# Fitting an antibody to a DUF4258 domain

An antibody approaching this site meets a mixed surface, where nonpolar side chains lie among carboxylates on strands, loops and a helical edge. Burying the nonpolar groups can be rewarding, but taking water away from a charge or a backbone amide is costly unless a new partner replaces it. The problem is to manage both in one orientation.

The target is a DUF4258 domain-containing protein from Planctomycetota, possibly just one domain of it: MPWYEFVWNDEIVNHLAEHGVTQDEFEDVLTNGDPDMAAQSRSSDRLIQFGETAEGRRLACVYEMIDDITVLPTTAYDID

The starting binder is an antibody Fv: VH: EVQLQQSGAELVKPGASVKLSCTASGFTSTLKSIHWVKQRPEKGLEWIGRIYLKNGRTKYDPKFQDKATITADTSSNTAYLQLSSLTSEDTAVYYCAGDRDGYLEYWGQGTTLTVSS VL: DIQMTQSPASLSASVGETVTITCRASGNIYGVLAWYQQKQGKSPQLLVYNAKKLEDGVPSRFSGSGSGTQYSLKINSLQPEDFGSYYCQHYLTAPFTFGGGTKLEIK

Structure prediction before any mutation:
């Protein structure tokens, strides 16, 4: 299980809320995920972790790594 | 609501060590970290470091790394700041502060440390 | 490590005036910046978090703004209880450094 420190700003919190995604859901997907399985964008520093919340909701969580443990979330959306 | 209560004022001699405490009460399950902040007389705030209460991980400002040790006892909801090899430069008020999301929402009342020969 | 440069270091103003305090970060902090007020002899108190959000109970005459490396705290129509010291702080990555502070005094 990776150890992450998440950086949440208002813009991202509000953006996730527009998609009905909470901070806890986002953090759970990344914390329970395998970082070696994260997809990487060819044109940016963005990473995508796919996962499932405790309620069975399937999400794609998009983020950047600021350093080796610090996560800057960018967006999330349902994947079904 | 979280309240932070700090230990009482300390008067110590140079070269000694001291251990300051900060006890959390109230809705402490929302509390993520305890931070320690130094304020010398007529000076600004200096961030010393923090401890995550869930797992005991610490981070320090490099300038305090050889001076300060932060620990916690989760059974008593208490964080500690140990300062070693005290000099007159360590005379200050020390605050503990708590966060949920990185910003310091809860502040203790401060503990005055005086280092005097 | 990110350093915070706060200005002015001191400021004199009259009740009813509007003042602005600024902080510059040495690198992008993505809006994760807080403002604190410290009255003489008291602990600091959170005013603003995430650059623009007011803590509960903070009067609406306080407002935060900024993005990237440049941030400001504005106090409209100063009241007697607003005099004291103000500090910014980032919380992107450790060390979570404070600005040098601004002492706001009554003119």
């Amino acid at each position: 299980m990776p150890w992450y420190e998440f950086v949440w700003n208002d813009e991202i919190v509000n953006h996730l809320a527009e998609h009905g995604v909470t901070q806890d859901e986002f953090e759970d997907v990344l914390t329970n995920g395998d970082p070696d399985m994260a997809a990487q964008s060819r044109s940016s520093d963005r990473l995508i972790q796919f996962g499932e919340t405790a309620e069975g909701r399937r999400l794609a969580c998009v983020y950047e790594m600021i350093d080796d443990i610090t996560v800057l979330p960018t967006t999330a959306y349902d994947i079904d | 609501e979280v309240q932070l209560q700090q230990s009482g004022a300390e008067l110590v001699k140079p070269g000694a060590s001291v251990k300051l405490s900060c006890t959390a009460s109230g809705f402490t399950s929302t509390l993520k970290s305890i931070h320690w902040v130094k304020q010398r007389p007529e000076k600004g705030l200096e961030w010393i470091g923090r401890i995550y209460l869930k797992n005991g991980r610490t981070k320090y400002d490099p300038k305090f790394q050889d001076k300060a040790t932060i620990t916690a006892d989760t059974s008593s909801n208490t964080a500690y700041l140990q300062l070693s090899s005290l000099t007159s430069e360590d005379t200050a008020v020390y605050y503990c502060a708590g966060d949920r999301d990185g910003y310091l929402e809860y502040w203790g009342q401060g503990t005055t440390l005086t280092v005097s020969s | 490590d990110i350093q915070m440069t706060q200005s002015p270091a001191s400021l004199s103003a009259s009740v009813g005036e509007t003042v602005t305090i600024t902080c510059r970060a040495s690198g992008n902090i993505y809006g994760v910046l807080a403002w604190y007020q410290q009255k003489q002899g008291k602990s600091p108190q959170l005013l603003v978090y995430n650059a623009k959000k007011l803590e509960d109970g903070v009067p609406s005459r306080f407002s935060g703004s900024g993005s990237g490396t440049q941030y400001s705290l504005k106090i409209n129509s100063l009241q007697p209880e607003d005099f004291g010291s103000y500090y910014c702080q980032h919380y992107l990555t450790a060390p979570f450094t404070f600005g040098g502070g601004t002492k706001l005094e009554i003119k």

All structures and binding effects here are computed, and experiment might contradict them. Binder residues are labelled heavy or light and numbered sequentially along each chain. Each variant is compared with the reference, the best design up to that point.

## Light Val32 to Asp

Light Val32 lies in CDR-L1. The starting design has no reliably placed complex, so this valine has no assignable partners. With aspartate, the modelled interaction gets weaker, and the placement remains uncertain. An added negative charge may suit an acidic target poorly, but no contact demonstrates this.

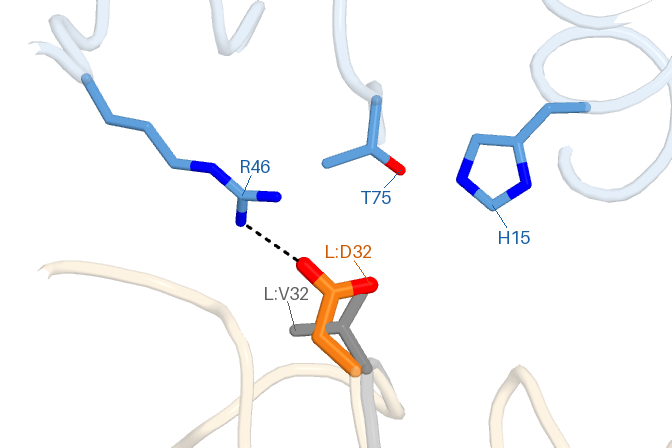
Light Val32 to Asp near target His15, Arg46 and Thr75, with the old binder laid onto the new pose, the old side chain gray, the new one orange and target residues blue. Throughout, dashed lines are the polar contacts of just the one model drawn; some don't hold up in repeat predictions, and the text doesn't count them.

## Heavy Asn55 to Arg

Heavy Asn55, in CDR-H2, also has no established partner. Exchanging its small amide for a long, positive arginine is disfavored by the calculation. The complex is still unresolved and offers no structural explanation, but positive charge is evidently not a general remedy for an acidic target.

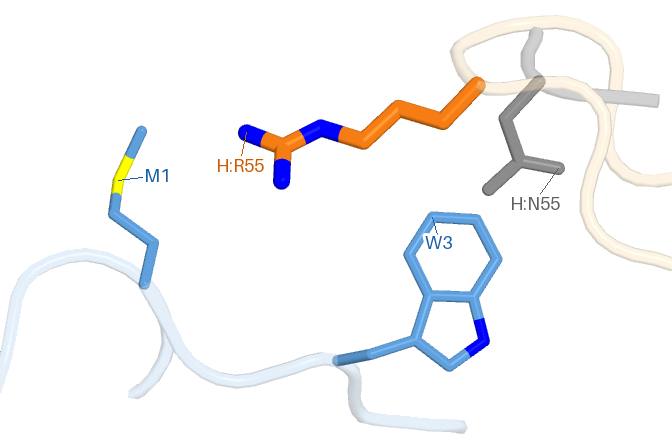
Heavy Asn55 to Arg, shown with target Met1 and Trp3.

## Light Val32 to Ala

This mutation trims light Val32, whose contacts are unknown, to a methyl group. The modelled interaction weakens, again without a dependable pose. Simply removing bulk from this part of CDR-L1 does not appear to help.

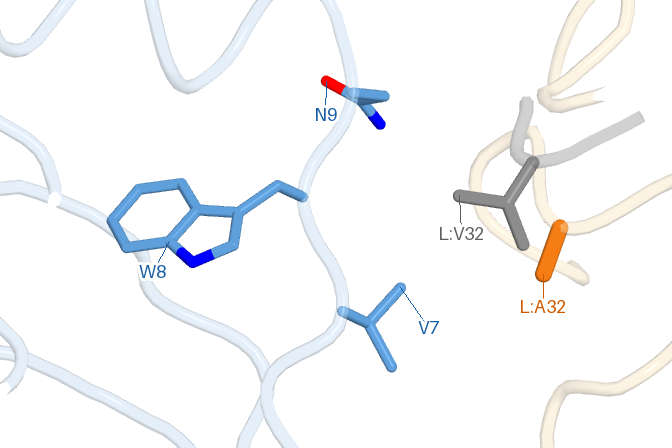
Light Val32 to Ala, shown with target Val7, Trp8 and Asn9.

## Heavy Arg50 to Glu

Glutamate reverses the charge of heavy Arg50, a CDR-H2 residue with no defined contacts in the reference. The calculation disfavors the reversal. No trustworthy orientation emerges, so repulsion from the target's carboxylates is only a plausible guess.

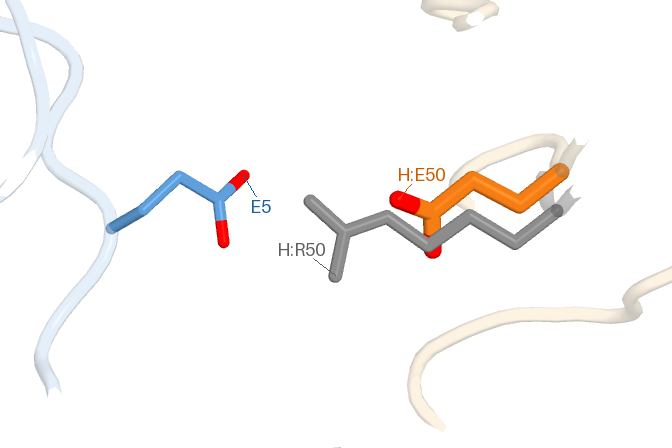
Heavy Arg50 to Glu, shown with target Glu5.

## Light Leu92 to Ile

Light Leu92 sits in CDR-L3, with its partners undetermined. Isoleucine keeps the size and nonpolar character while moving the branch next to the backbone. The modelled interaction gets weaker. Shape may matter here, although the docking is too uncertain to show how.

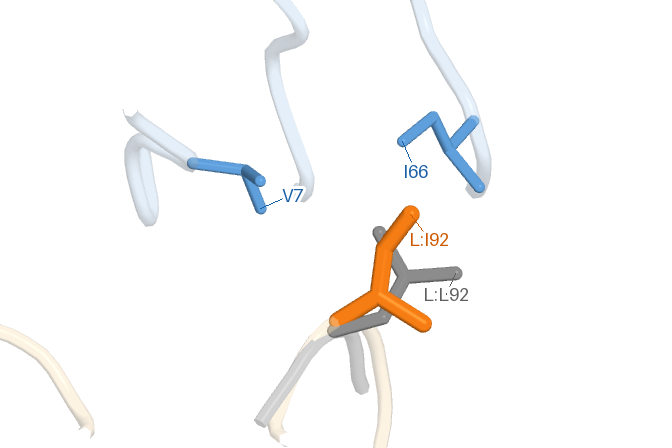
Light Leu92 to Ile, shown with target Val7 and Ile66.

## Light Val32 to Gln

Glutamine gives light position 32 a longer side chain ending in a neutral amide, in place of the valine with no known contacts. The modelled interaction becomes much stronger, and the complex now has a well-defined pose.

Light Gln32 rests against target Val7 and hydrogen-bonds to the backbone of target Trp8. It probably succeeds by combining reach, some nonpolar surface and a hydrogen-bond donor, a combination that valine, alanine and aspartate lack. This variant becomes the reference.

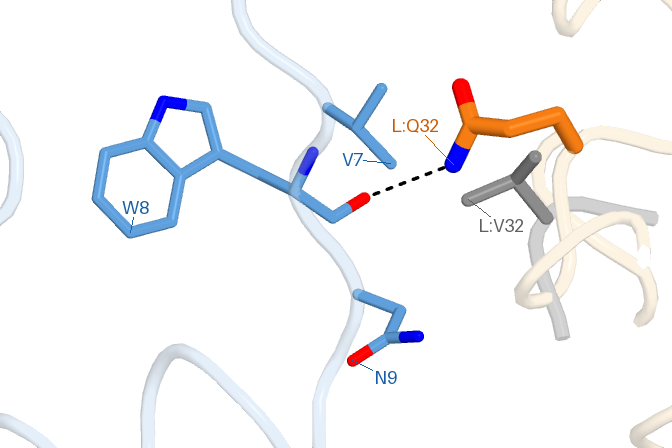
Light Val32 to Gln, shown with target Val7, Trp8 and Asn9.

## Heavy Arg57 to Lys

Heavy Arg57, in CDR-H2, lies against target Trp3. Lysine retains the charge but gives up the flat guanidinium group. The modelled interaction is essentially unchanged. Since the lysine makes no persistent target contact, the arginine's contact seems to contribute little. The reference keeps arginine.

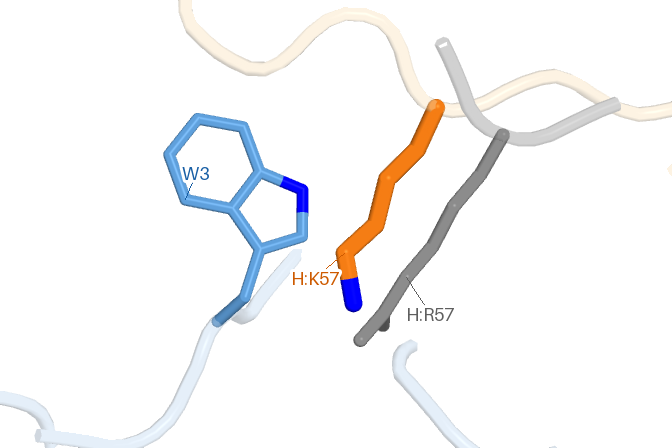
Heavy Arg57 to Lys, shown with target Trp3.

## Heavy Tyr52 to Met

Heavy Tyr52, also in CDR-H2, touches both Trp3 and Ile69 of the target. Replacing it with methionine is disfavored by the calculation. The methionine still meets Trp3 but loses Ile69, which suggests that a broad, rigid ring spans these two target loops better than a thin, flexible chain.

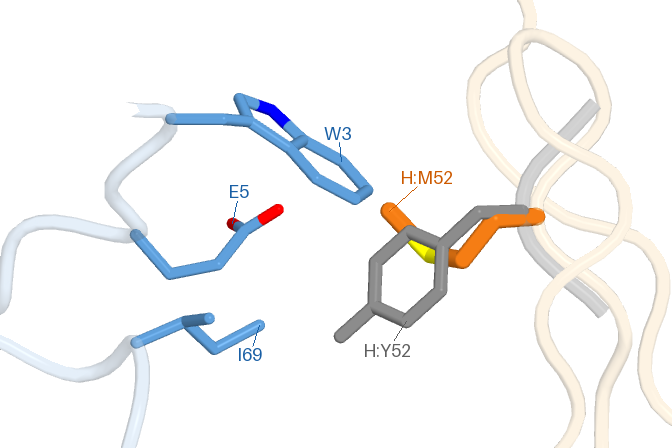
Heavy Tyr52 to Met, shown with target Trp3, Glu5 and Ile69.

## Light Gln32 to Glu

Light Gln32 contacts target Val7 and the Trp8 backbone. Glutamate has nearly the same shape, with a carboxylate in place of the amide. The modelled interaction gets far weaker, and the pose is no longer dependable.

A carboxylate cannot donate a hydrogen bond and is expensive to remove from water. Together with the aspartate result, this suggests that the position needs a neutral donor as well as length.

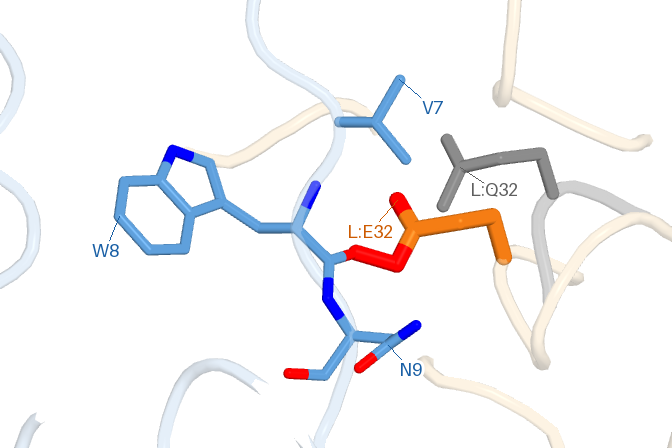
Light Gln32 to Glu, shown with target Val7, Trp8 and Asn9.

## Light Lys53 to Glu

Light Lys53, in CDR-L2, forms a salt bridge with Asp10 in a target helix. When it becomes glutamate, the modelled interaction weakens. The new carboxylate sits close to Asp10, so the likely cause is that an attraction has turned into a repulsion.

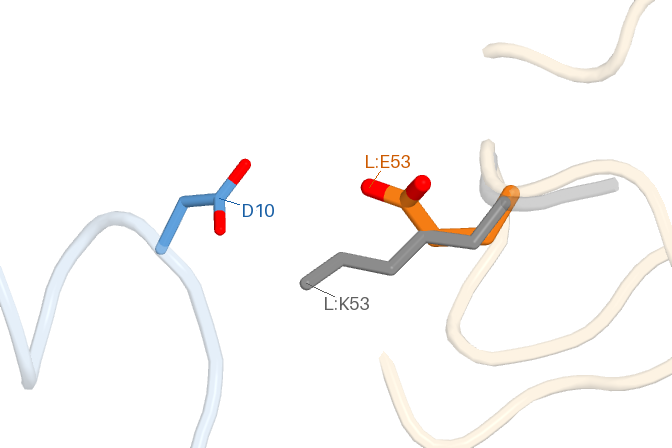
Light Lys53 to Glu, shown with target Asp10.

## Heavy Lys32 to Thr

Heavy Lys32, in CDR-H1, lies along target Glu5 and makes a salt bridge with it. The calculation strongly disfavors threonine here, and the complex loses its clear orientation. Short and uncharged, threonine can supply neither the reach nor the charge of lysine. The size of the effect suggests that this pairing anchors the heavy chain.

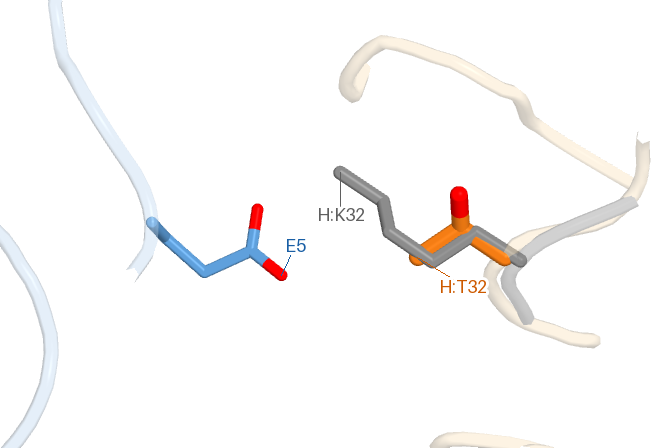
Heavy Lys32 to Thr near target Glu5, with the variant laid onto the earlier design's pose.

## Light Thr93 to Ala

Light Thr93, in CDR-L3, presses against target Ile66, Asp67 and Thr70. Shortening it to alanine makes the modelled interaction stronger.

The alanine only grazes those residues, while new contacts appear elsewhere: heavy Tyr52 meets target Glu5, and heavy Lys59 meets target Ile69. A smaller side chain may let the whole Fv settle more comfortably, so a residue that touches the target is not necessarily helping. The mutation joins light Gln32 in the reference.

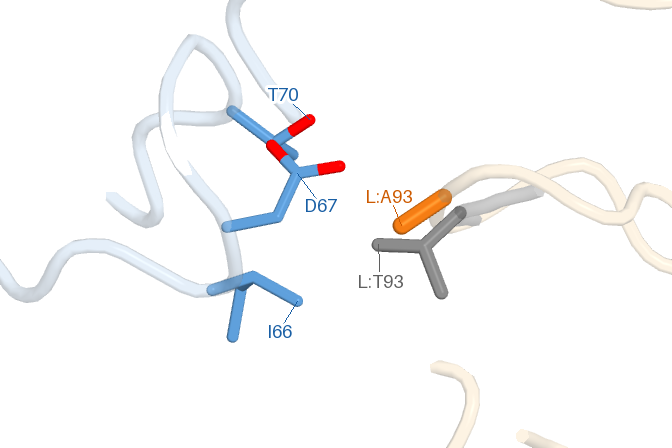
Light Thr93 to Ala, shown with target Ile66, Asp67 and Thr70.

## Heavy Arg57 to Lys, with light Ala93 present

Heavy Arg57 still rests on target Trp3 in the updated reference. Changing it to lysine leaves the modelled interaction about the same. This time the lysine keeps the Trp3 contact. The outcome is similar with or without that contact, so it is probably peripheral, and arginine stays.

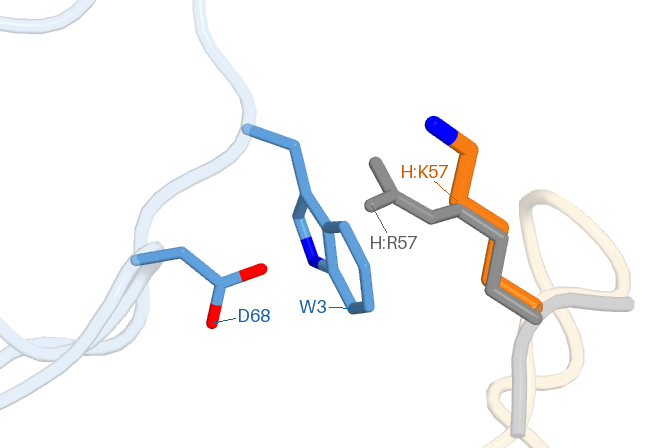
Heavy Arg57 to Lys, shown with target Trp3 and Asp68.

## Heavy Leu53 to Pro

Heavy Leu53, in CDR-H2, has no lasting contact with the target. Proline in its place is disfavored by the calculation.

The proline makes no stable contact either, but heavy Tyr52 gains a hydrogen bond to target Glu5 and heavy Lys59 loses its contact with target Ile69. Proline restricts the backbone and may reshape the loop, at a cost that the new hydrogen bond does not repay.

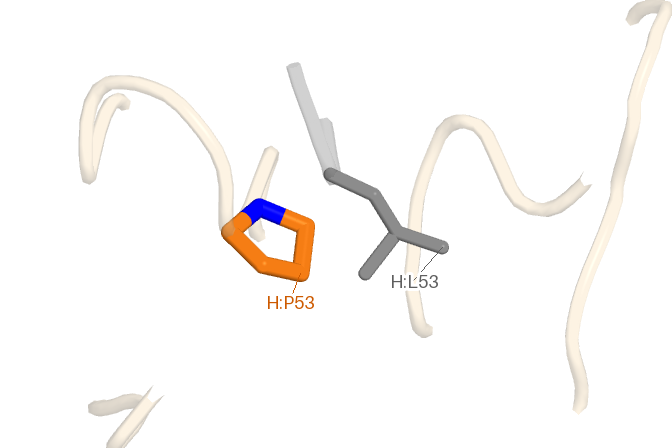
Heavy Leu53 to Pro, with no target residue near enough to be drawn.

## Heavy Asn55 to Gln

In the current reference, heavy Asn55 touches target Trp3. Glutamine extends its amide by a methylene group, and the modelled interaction hardly changes. The Trp3 contact persists, suggesting room for either amide and no benefit from extra length. Asparagine is retained.

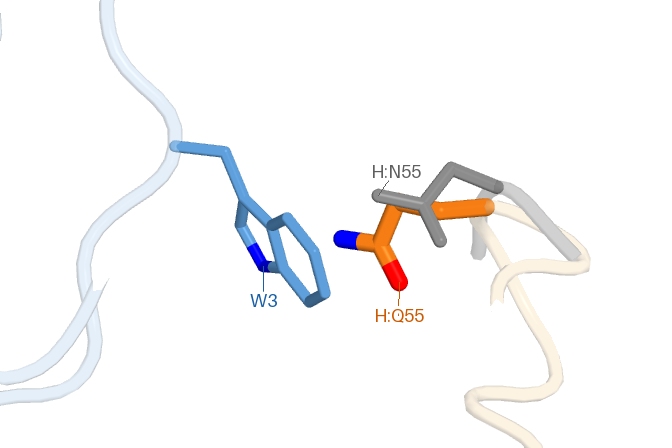
Heavy Asn55 to Gln, shown with target Trp3.

## Heavy Gly102 to Lys

Heavy Gly102, in CDR-H3, has no side chain and no consistent target contact. Lysine at this position is favored by the calculation.

Heavy Lys102 lies against target Glu5 and hydrogen-bonds to the backbone of target Phe6. Glu5 also gains a salt bridge with heavy Arg50 and a hydrogen bond with heavy Tyr52. The lysine probably bridges a gap to the target strand and helps organize the residues around Glu5. This variant becomes the reference.

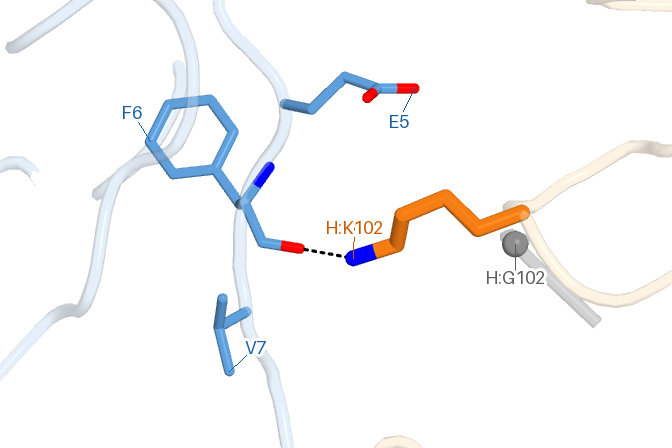
Heavy Gly102 to Lys, shown with target Glu5, Phe6 and Val7.

## The resulting design

The best design carries light Val32 to Gln, light Thr93 to Ala and heavy Gly102 to Lys. Its modelled interaction is far stronger than that of the start, and its interface is predicted with confidence.

Its sequence is: VH: EVQLQQSGAELVKPGASVKLSCTASGFTSTLKSIHWVKQRPEKGLEWIGRIYLKNGRTKYDPKFQDKATITADTSSNTAYLQLSSLTSEDTAVYYCAGDRDKYLEYWGQGTTLTVSS VL: DIQMTQSPASLSASVGETVTITCRASGNIYGQLAWYQQKQGKSPQLLVYNAKKLEDGVPSRFSGSGSGTQYSLKINSLQPEDFGSYYCQHYLAAPFTFGGGTKLEIK

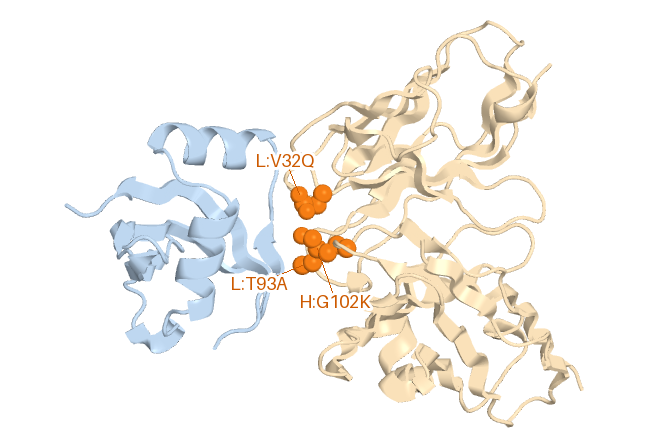
The whole final complex, with the target pale blue, the binder pale orange and side chains that differ from the start as orange spheres.

## What this target asks of a binder

The predictions favor a binder that follows the target from Glu5 to Asp10, engaging both backbone and side chains. Light position 32 is best served by glutamine's long, neutral amide, which reaches the Trp8 backbone, and heavy position 102 by a lysine that reaches the Phe6 backbone.

Positive charges are favored where they have a specific partner: heavy Lys32 and Arg50 at target Glu5, and light Lys53 at target Asp10. Heavy Lys59 also pairs with target Asp68 in the final model, though no variant tests it.

The nonpolar surface favors an aromatic ring at heavy position 52, across target Trp3 and Ile69. Light Leu92 covers target Val7 and Ile66, with a small residue preferred beside it at light position 93. Light Tyr30, also untested, touches target Leu72 and makes a backbone hydrogen bond to target Asn9. Heavy positions 55 and 57, beside target Trp3, tolerate conservative swaps.

The calculations argue against acidic residues at light positions 32 and 53 or heavy position 50, against trading heavy Lys32 for a short neutral residue, and against proline at heavy position 53.